Substitutions in a minibinder against profilin

The starting design is an 83-residue minibinder that rests two helices against profilin, an actin-binding protein.

Profilin sequence: MSWQTYVDTNLVGTGNVSKAAIIATGNGALWAKSGDFNLSEEEAGNIAKNISNPSSFQAAGAKVEKEKYIFLRAKEDDGPVVYMKKGESGMCIVKCTQCILVGLYNPPIQPGNCNNVVEKLGEYLRNSGY

Starting binder sequence: SKEEEEYEEKFQKAFSLLHKLVTILVKKARKASGIKLGKKEADEFDGDIVYNIMHNAYDVMELMNIKELDKLIAFVKKELAKQ

Backbone model:
């Protein structure tokens, strides 16, 4: 299964993720993204740099599509997993071994449904060695 | 704009400081209550509570202007210094 298929089917295609990307650990190089997700190289790189120390998001937040998201929580033992909020929207970031999943939600998607979808794929990819 | 950037910076600063204070207070309240949990279960217990509190705090803070955010920053810094 291609990286684009994971984004299109297992993330966006569930109906619980509005936009998604898979980026490389370390430098944030793009592996795949949903077609209208305007994640810049700088934004992806900053996520990749900070995800291994998720408390860094607490001080500075993260920008995605030039919009600032604010830190809500990290689950350190789960990869880590980071939840962030922007108004009624938000994002879930899951670090795997070789890649990082970024999923955005907008209304009417419930935050927990997006988080569950992104975390489920993250667990699968991590267990597969990615 | 310059005004939007100033608001966003103050909002982020206030939120980050409040998040730190709430995390400390939730942990203290759990310990005072006598609930006995292992380290992982305690971190998850506290994390769930903090997450829910901060989700709601975000919505309230969106109603604040810059002056109110400045007062919140000052208050939270004072309370953090007591910890």
């Amino acid at each position: 299964m291609s990286w684009q298929t994971y984004v299109d089917t297992n993330l966006v295609g569930t109906g619980n993720v509005s936009k998604a990307a898979i980026i490389a650990t370390g430098n944030g190089a793009l592996w795949a993204k949903s077609g209208d997700f305007n994640l810049s190289e700088e934004e992806a790189g900053n996520i990749a740099k900070n995800i291994s120390n998720p408390s860094s998001f607490q001080a500075a937040g993260a920008k995605v599509e030039k919009e600032k998201y604010i830190f809500l929580r990290a689950k350190e033992d789960d990869g880590p997993v980071v939840y962030m909020k922007k108004g009624e929207s938000g994002m879930c970031i899951v670090k795997c071994t070789q890649c990082i999943l970024v999923g955005l939600y907008n209304p009417p998607i419930q935050p927990g449904n997006c988080n569950n979808v992104v975390e489920k794929l993250g667990e699968y990819l991590r267990n597969s060695g990615y | 704009s310059k005004e939007e950037e100033e608001y966003e910076e103050k909002f982020q600063k206030a939120f980050s400081l409040l998040h730190k204070l709430v995390t400390i207070l939730v942990k203290k309240a759990r310990k005072a209550s006598g609930i006995k949990l292992g380290k992982k279960e305690a971190d998850e217990f506290d994390g769930d509570i903090v997450y829910n509190i901060m989700h709601n705090a975000y919505d309230v803070m969106e109603l604040m202007n810059i002056k109110e955010l400045d007062k919140l920053i000052a208050f939270v810094k004072k309370e953090l210094a007591k910890q």

The binder's first helix lies along profilin's Gln58 to Ala60 and the strand bearing Ile70, Phe71 and Leu72. Its second helix runs from profilin's Arg73 across Tyr83 and Lys85 to the loop at Gly87. Every structure and binding effect described here is computed, not measured. Each candidate is made from the best design so far and compared with it.

1. Binder Lys20 only grazes profilin's Gln58. Does K20Q leave predicted binding better or worse? Neither; it looks about equal, and the substitution is not kept. Glutamine makes the same faint contact, suggesting that the positive charge contributes little.

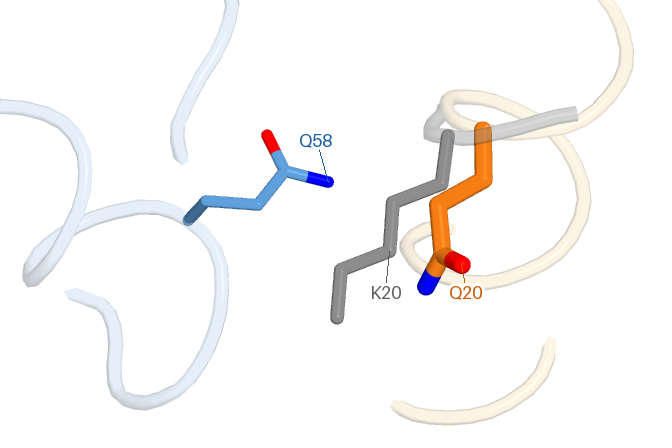
K20Q beside profilin's Gln58, with the old side chain gray, the new one orange and target residues blue. Here and below, any dashes link polar atoms that lie close in one sampled model; a bond that most other predictions lack is treated as absent in the text.

2. Binder Glu44 hydrogen-bonds through its backbone to profilin's Arg73, while binder His55 rests against profilin's Leu72 and Lys85. Would E44D/H55S make predicted binding worse or better? Better, and both are carried forward. Asp44 keeps the backbone bond and adds a salt bridge to Arg73, Ser55 only brushes its neighbors, and binder Ser16 gains a hydrogen bond to profilin's Gln58. The shorter acid may meet the arginine more neatly, but neither substitution can be credited alone.

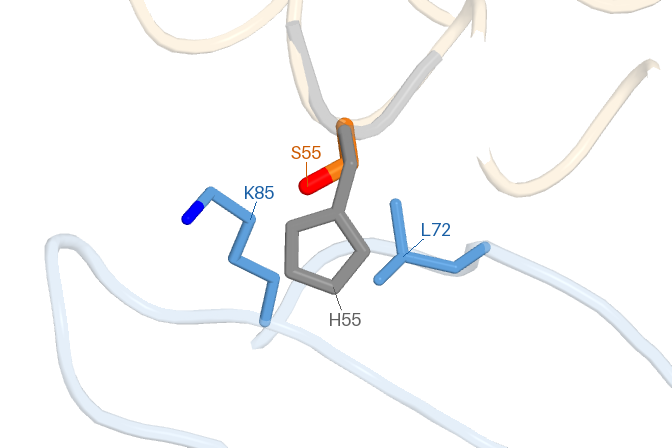
H55S beside profilin's Leu72 and Lys85.

3. Binder Phe11 leans on profilin's Ile70, and binder Tyr51 covers profilin's Leu72, Arg73 and Tyr83. Does predicted binding rise after F11L/Y51D? No, it falls sharply, and no reliable bound arrangement emerges. Removing both rings and placing a charge beside Leu72 probably spoils the packing, though the blame cannot be divided.

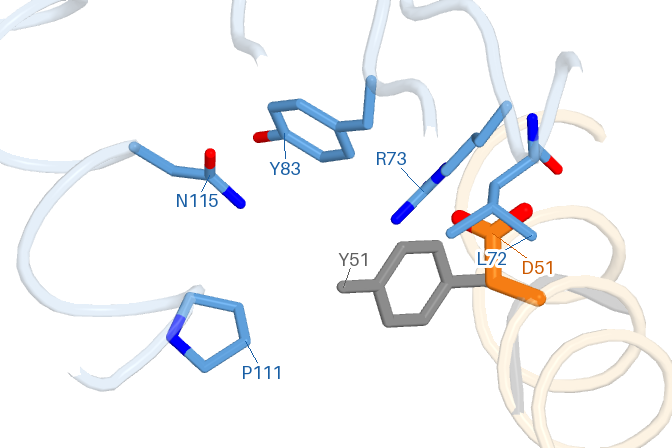
Y51D, laid onto the earlier design's pose, with profilin's Leu72, Arg73 and Tyr83.

4. Binder Phe15 contacts profilin's Ile70 and Leu72, and binder Asp44 pairs with profilin's Arg73. Is F15L/D44Q tolerated without loss of predicted affinity? No, much is lost, and the binder's placement becomes uncertain. Leucine lacks a flat ring and neutral glutamine cannot form a salt bridge; either could be responsible.

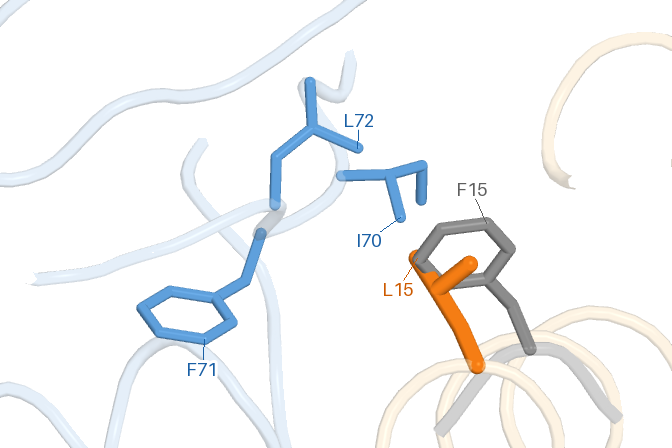
F15L beside profilin's Ile70, Phe71 and Leu72.

5. Binder Gly47 just reaches profilin's Arg73, with which binder Asp48 forms a salt bridge. Does G47Q/D48E help or harm predicted binding? It harms it greatly. Yet Gln47 lies against Arg73, Glu48 keeps the bridge, and binder Gln12 gains contact with profilin's Ala59. The contacts do not explain the loss, although two longer side chains might crowd the arginine.

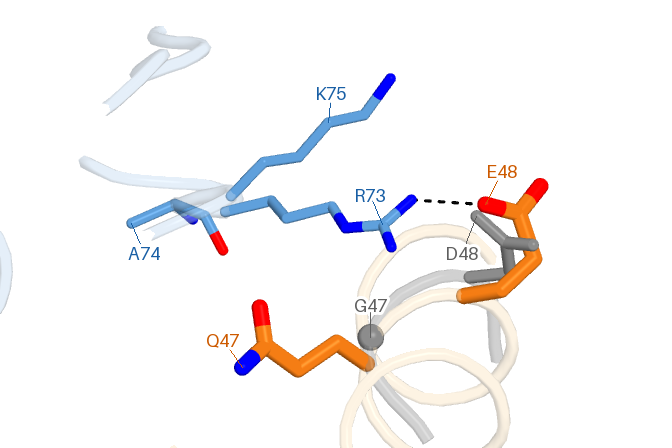
G47Q/D48E beside profilin's Arg73, Ala74 and Lys75.

6. Binder His19 sits against profilin's Phe71 and hydrogen-bonds to the backbone of its Leu72. Does H19S lose or gain predicted affinity? It loses a great deal. Ser19 merely skims profilin's Gln58, and binder Ser16 loses its hydrogen bonds to that residue, although binder Gln12 gains one to profilin's Lys68. Serine is probably too short to reach the strand.

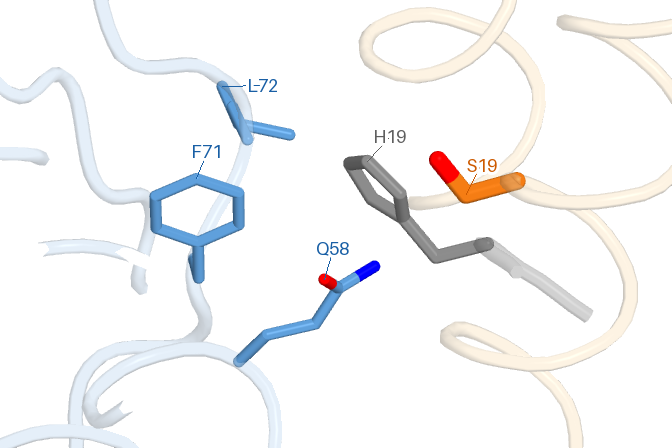
H19S with profilin's Gln58, Phe71 and Leu72.

7. Binder Tyr58 spans profilin's Ile70, Lys85, Lys86 and Gly87, hydrogen-bonding to the Gly87 backbone. Does Y58V leave predicted binding better or worse? Far worse. Valine retains only the Lys85 contact. Binder Phe15 picks up profilin's Phe71, but binder Ser16 loses a hydrogen bond to profilin's Gln58. A short, branched side chain apparently cannot replace tyrosine's broad ring and hydroxyl.

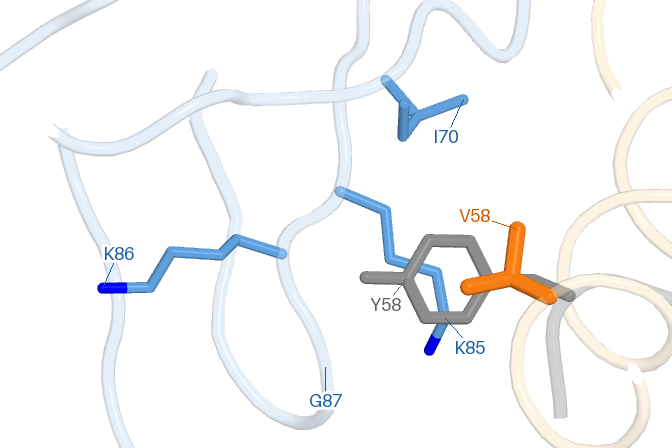
Y58V beside profilin's Ile70, Lys85, Lys86 and Gly87.

8. Binder His19 engages profilin's Phe71 and the Leu72 backbone. Would H19N make predicted binding worse or better? Much worse. Asparagine preserves the bond to Leu72 but gives up the Phe71 contact, and binder Ser16 again loses a hydrogen bond to profilin's Gln58. Together with the serine result, this suggests that the position needs histidine's ring, and that a hydrogen bond alone is not enough.

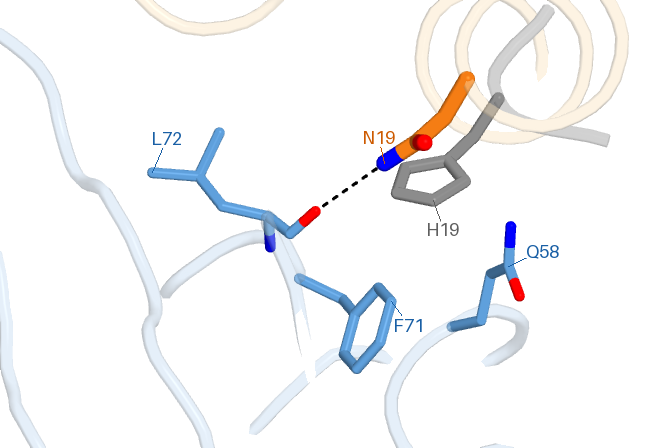
H19N with profilin's Gln58, Phe71 and Leu72.

9. Binder Gly47 has only a glancing contact with profilin's Arg73. Does predicted binding rise after G47S? No, it falls. Serine touches and hydrogen-bonds to Arg73, and binder Asp48 adds contact with it too, while binder Gln12 loses contact with profilin's Ala60. As with Gln47, more contact accompanies a poorer outcome, so glycine may leave room that the arginine needs.

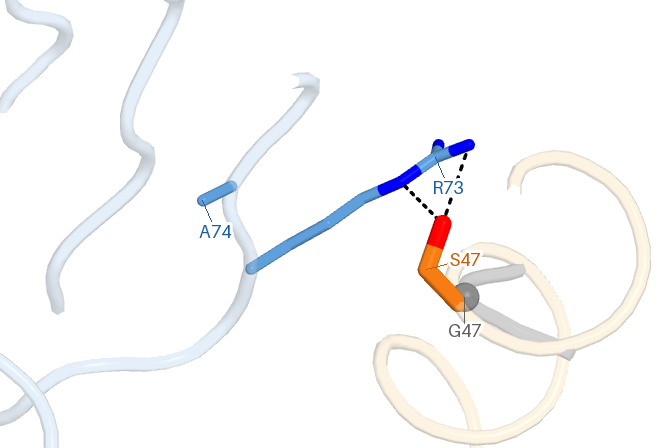
G47S beside profilin's Arg73 and Ala74.

10. Binder Tyr58 reaches from profilin's Ile70 to the Gly87 loop. Is Y58P tolerated without loss of predicted affinity? No, the loss is large, and the complex cannot be modelled with confidence. Proline lacks tyrosine's reach and hydroxyl, and may also distort the second helix.

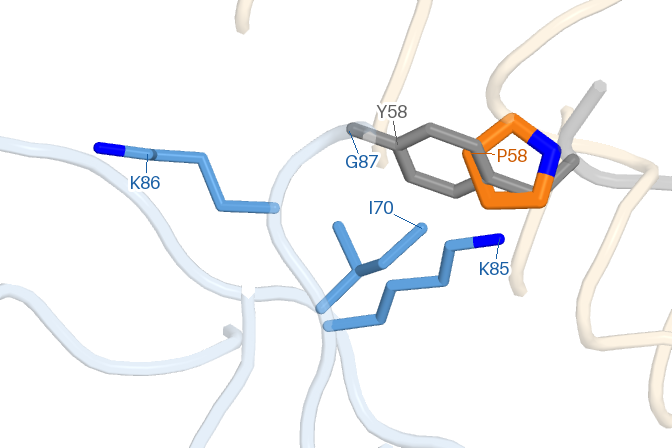
Y58P beside profilin's Ile70, Lys85, Lys86 and Gly87.

11. Binder Phe15 lies over profilin's Ile70 and Leu72, while binder Glu62 brushes profilin's Gly87. Does F15E/E62L help or harm predicted binding? It harms it severely, leaving no dependable binding geometry. A carboxylate against those nonpolar side chains is a plausible cause, but the effect of Leu62 cannot be separated.

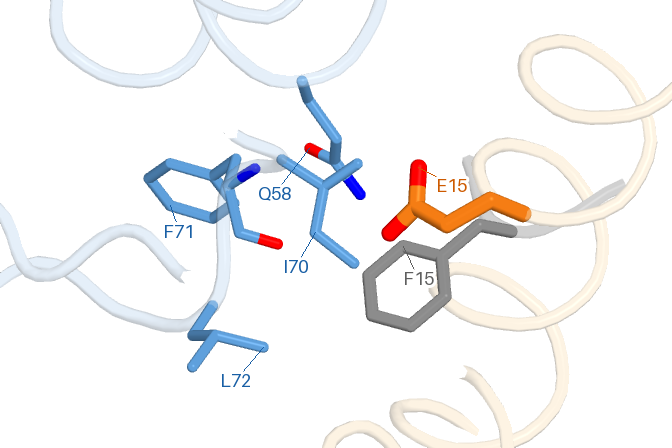
F15E with profilin's Gln58, Ile70, Phe71 and Leu72.

12. Binder Leu63, in the second helix, has no consistent contact with profilin. Does L63G lose or gain predicted affinity? It gains, and the substitution is carried forward. Glycine makes no lasting contact either, but binder Gln12 acquires a hydrogen bond to the backbone of profilin's Gly61. Glycine usually destabilizes helices, and the local contacts offer no explanation; a subtle shift in how the binder sits is possible.

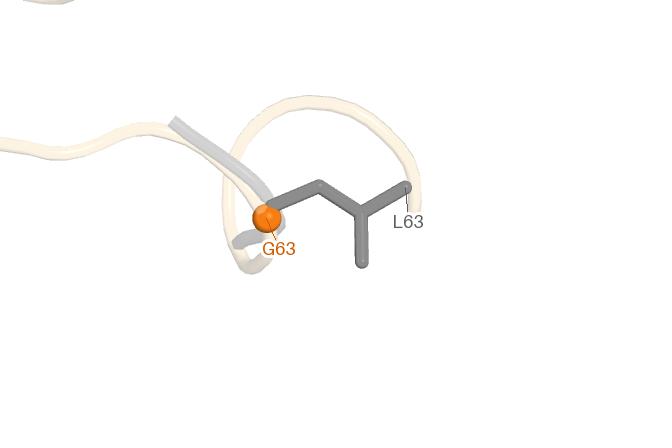
L63G, with no profilin residue close enough to be drawn.

13. Binder Tyr58 still covers profilin's Ile70 and Lys85 through Gly87. Does Y58K leave predicted binding better or worse? Far worse, with no trustworthy placement of the binder. Lysine brings a positive charge near profilin's Lys85 and Lys86, but since valine and proline also fare badly, the missing tyrosine is the likelier common cause.

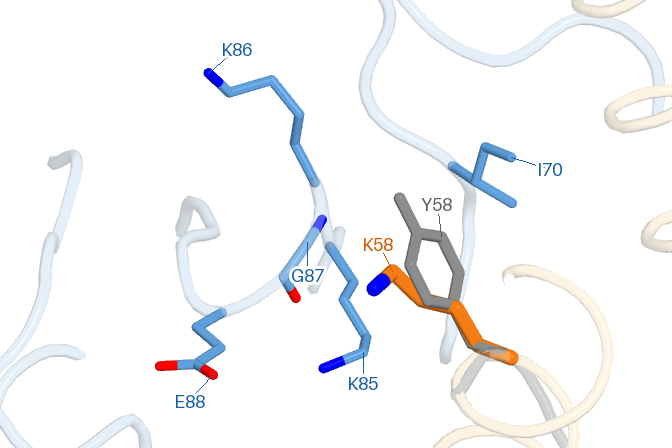
Y58K, laid onto the earlier design's pose, with profilin's Ile70 and Lys85 through Glu88.

14. Binder Gln12 touches profilin's Ala60 and hydrogen-bonds to the backbone of its Ala59 and Gly61. Would Q12M make predicted binding worse or better? Worse. Methionine contacts Ala60 and Ile70 but forms neither bond. This exposed stretch of backbone seems to prefer an amide partner to extra nonpolar contact.

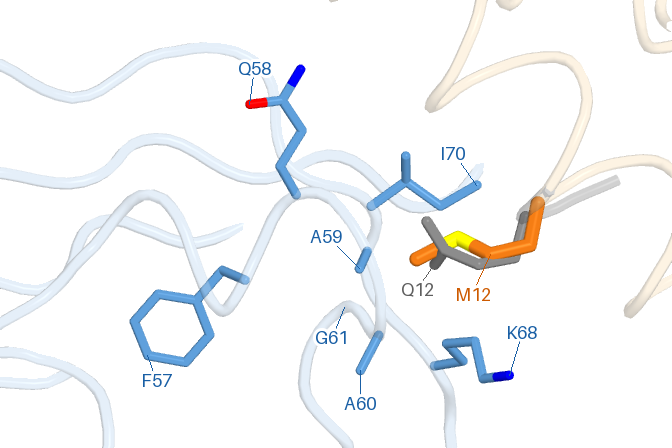
Q12M with profilin's Ala59, Ala60, Gly61 and Ile70.

15. Binder Phe11 presses against profilin's Ile70. Does predicted binding rise after F11V? No, it falls steeply. Valine holds no stable contact with the target. Binder Phe15 and Ser55 gain contacts, but binder Lys40 parts from profilin's Asp77 and binder Tyr58 loses its packing against profilin's Gly87. The large ring seems necessary to reach Ile70, which also fits the F11L/Y51D result.

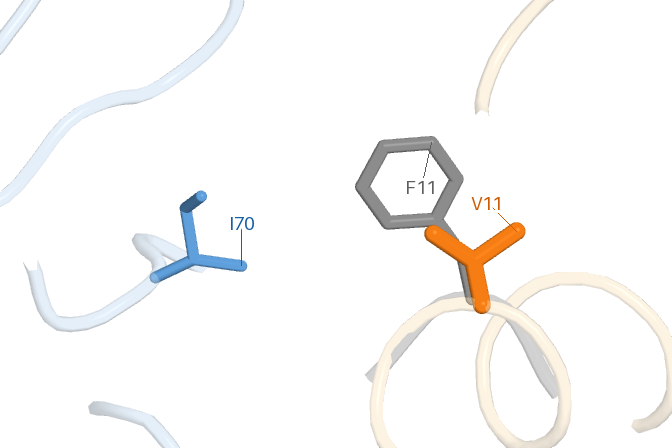
F11V beside profilin's Ile70.

16. In the best design so far, binder Phe15 rests on profilin's Ile70. Is F15H tolerated without loss of predicted affinity? Yes, it even improves, and the substitution is carried forward. Histidine keeps the Ile70 contact, binder Gln12 gains a hydrogen bond to the backbone of profilin's Gln58, and binder Ser55 settles against profilin's Leu72. Unlike leucine or glutamate, histidine preserves a flat ring, and its smaller size may let its neighbors sit closer.

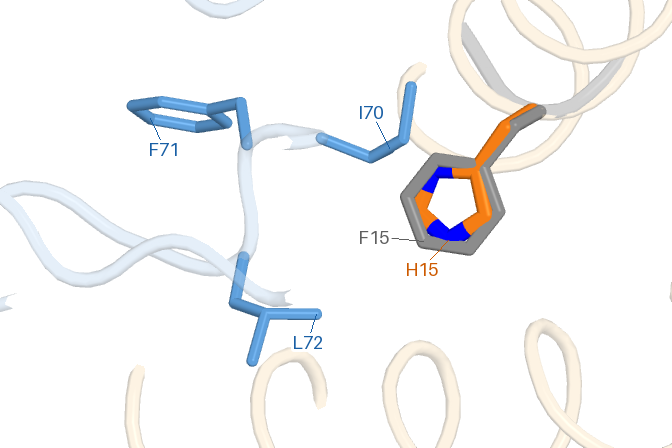
F15H beside profilin's Ile70, Phe71 and Leu72.

17. Binder Lys20 now lies against profilin's Gln58. Does K20V help or harm predicted binding? Neither, really, and lysine stays. Valine only grazes Gln58, and binder Ser16 loses its packing there. As with K20Q, this side chain appears to matter little.

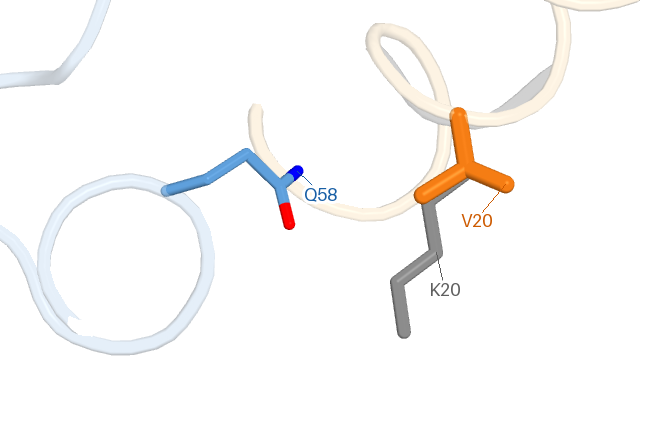
K20V beside profilin's Gln58.

The best design overall carries F15H/E44D/H55S/L63G. Its predicted binding is far better than that of the starting design, and its interface is modelled with confidence.

Final binder sequence: SKEEEEYEEKFQKAHSLLHKLVTILVKKARKASGIKLGKKEADDFDGDIVYNIMSNAYDVMEGMNIKELDKLIAFVKKELAKQ

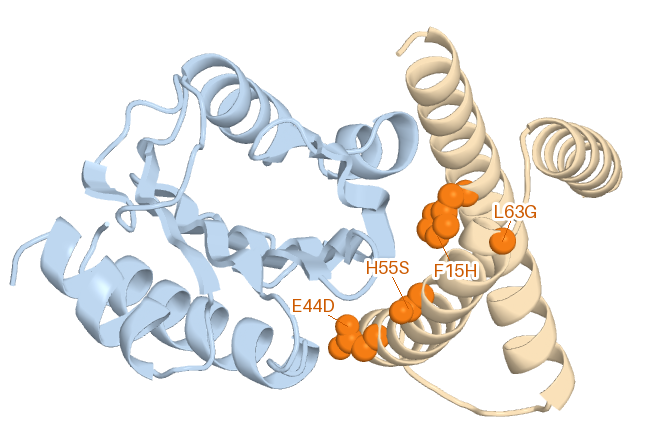
The final complex, with profilin pale blue, the binder pale orange and side chains that differ from the start as orange spheres.

The predictions favor a binder that covers profilin's Ile70 to Leu72 with rings and supplies hydrogen bonds to the nearby backbone. On the binder's first helix, that means phenylalanine at 11, histidine at 15 and 19, and glutamine at 12, with Ser16 bonding to profilin's Gln58. Position 20 accepts lysine, glutamine or valine.

On the second helix, they favor tyrosine at 58 to reach profilin's Gly87 loop and glycine at 47 beside profilin's Arg73. The best design also has Tyr51 over profilin's Leu72 and Tyr83, a small Ser55, and Asp44 and Asp48 paired with Arg73, although none of these is changed in isolation. Binder Asp59, never varied, pairs with profilin's Lys85 despite lying near its like-charged Glu88. Gly63 is favored for unclear reasons.

The predictions argue against giving up the rings at binder positions 11, 19 and 58, making position 12 nonpolar, or adding a side chain at 47, even when a substitution creates new contacts.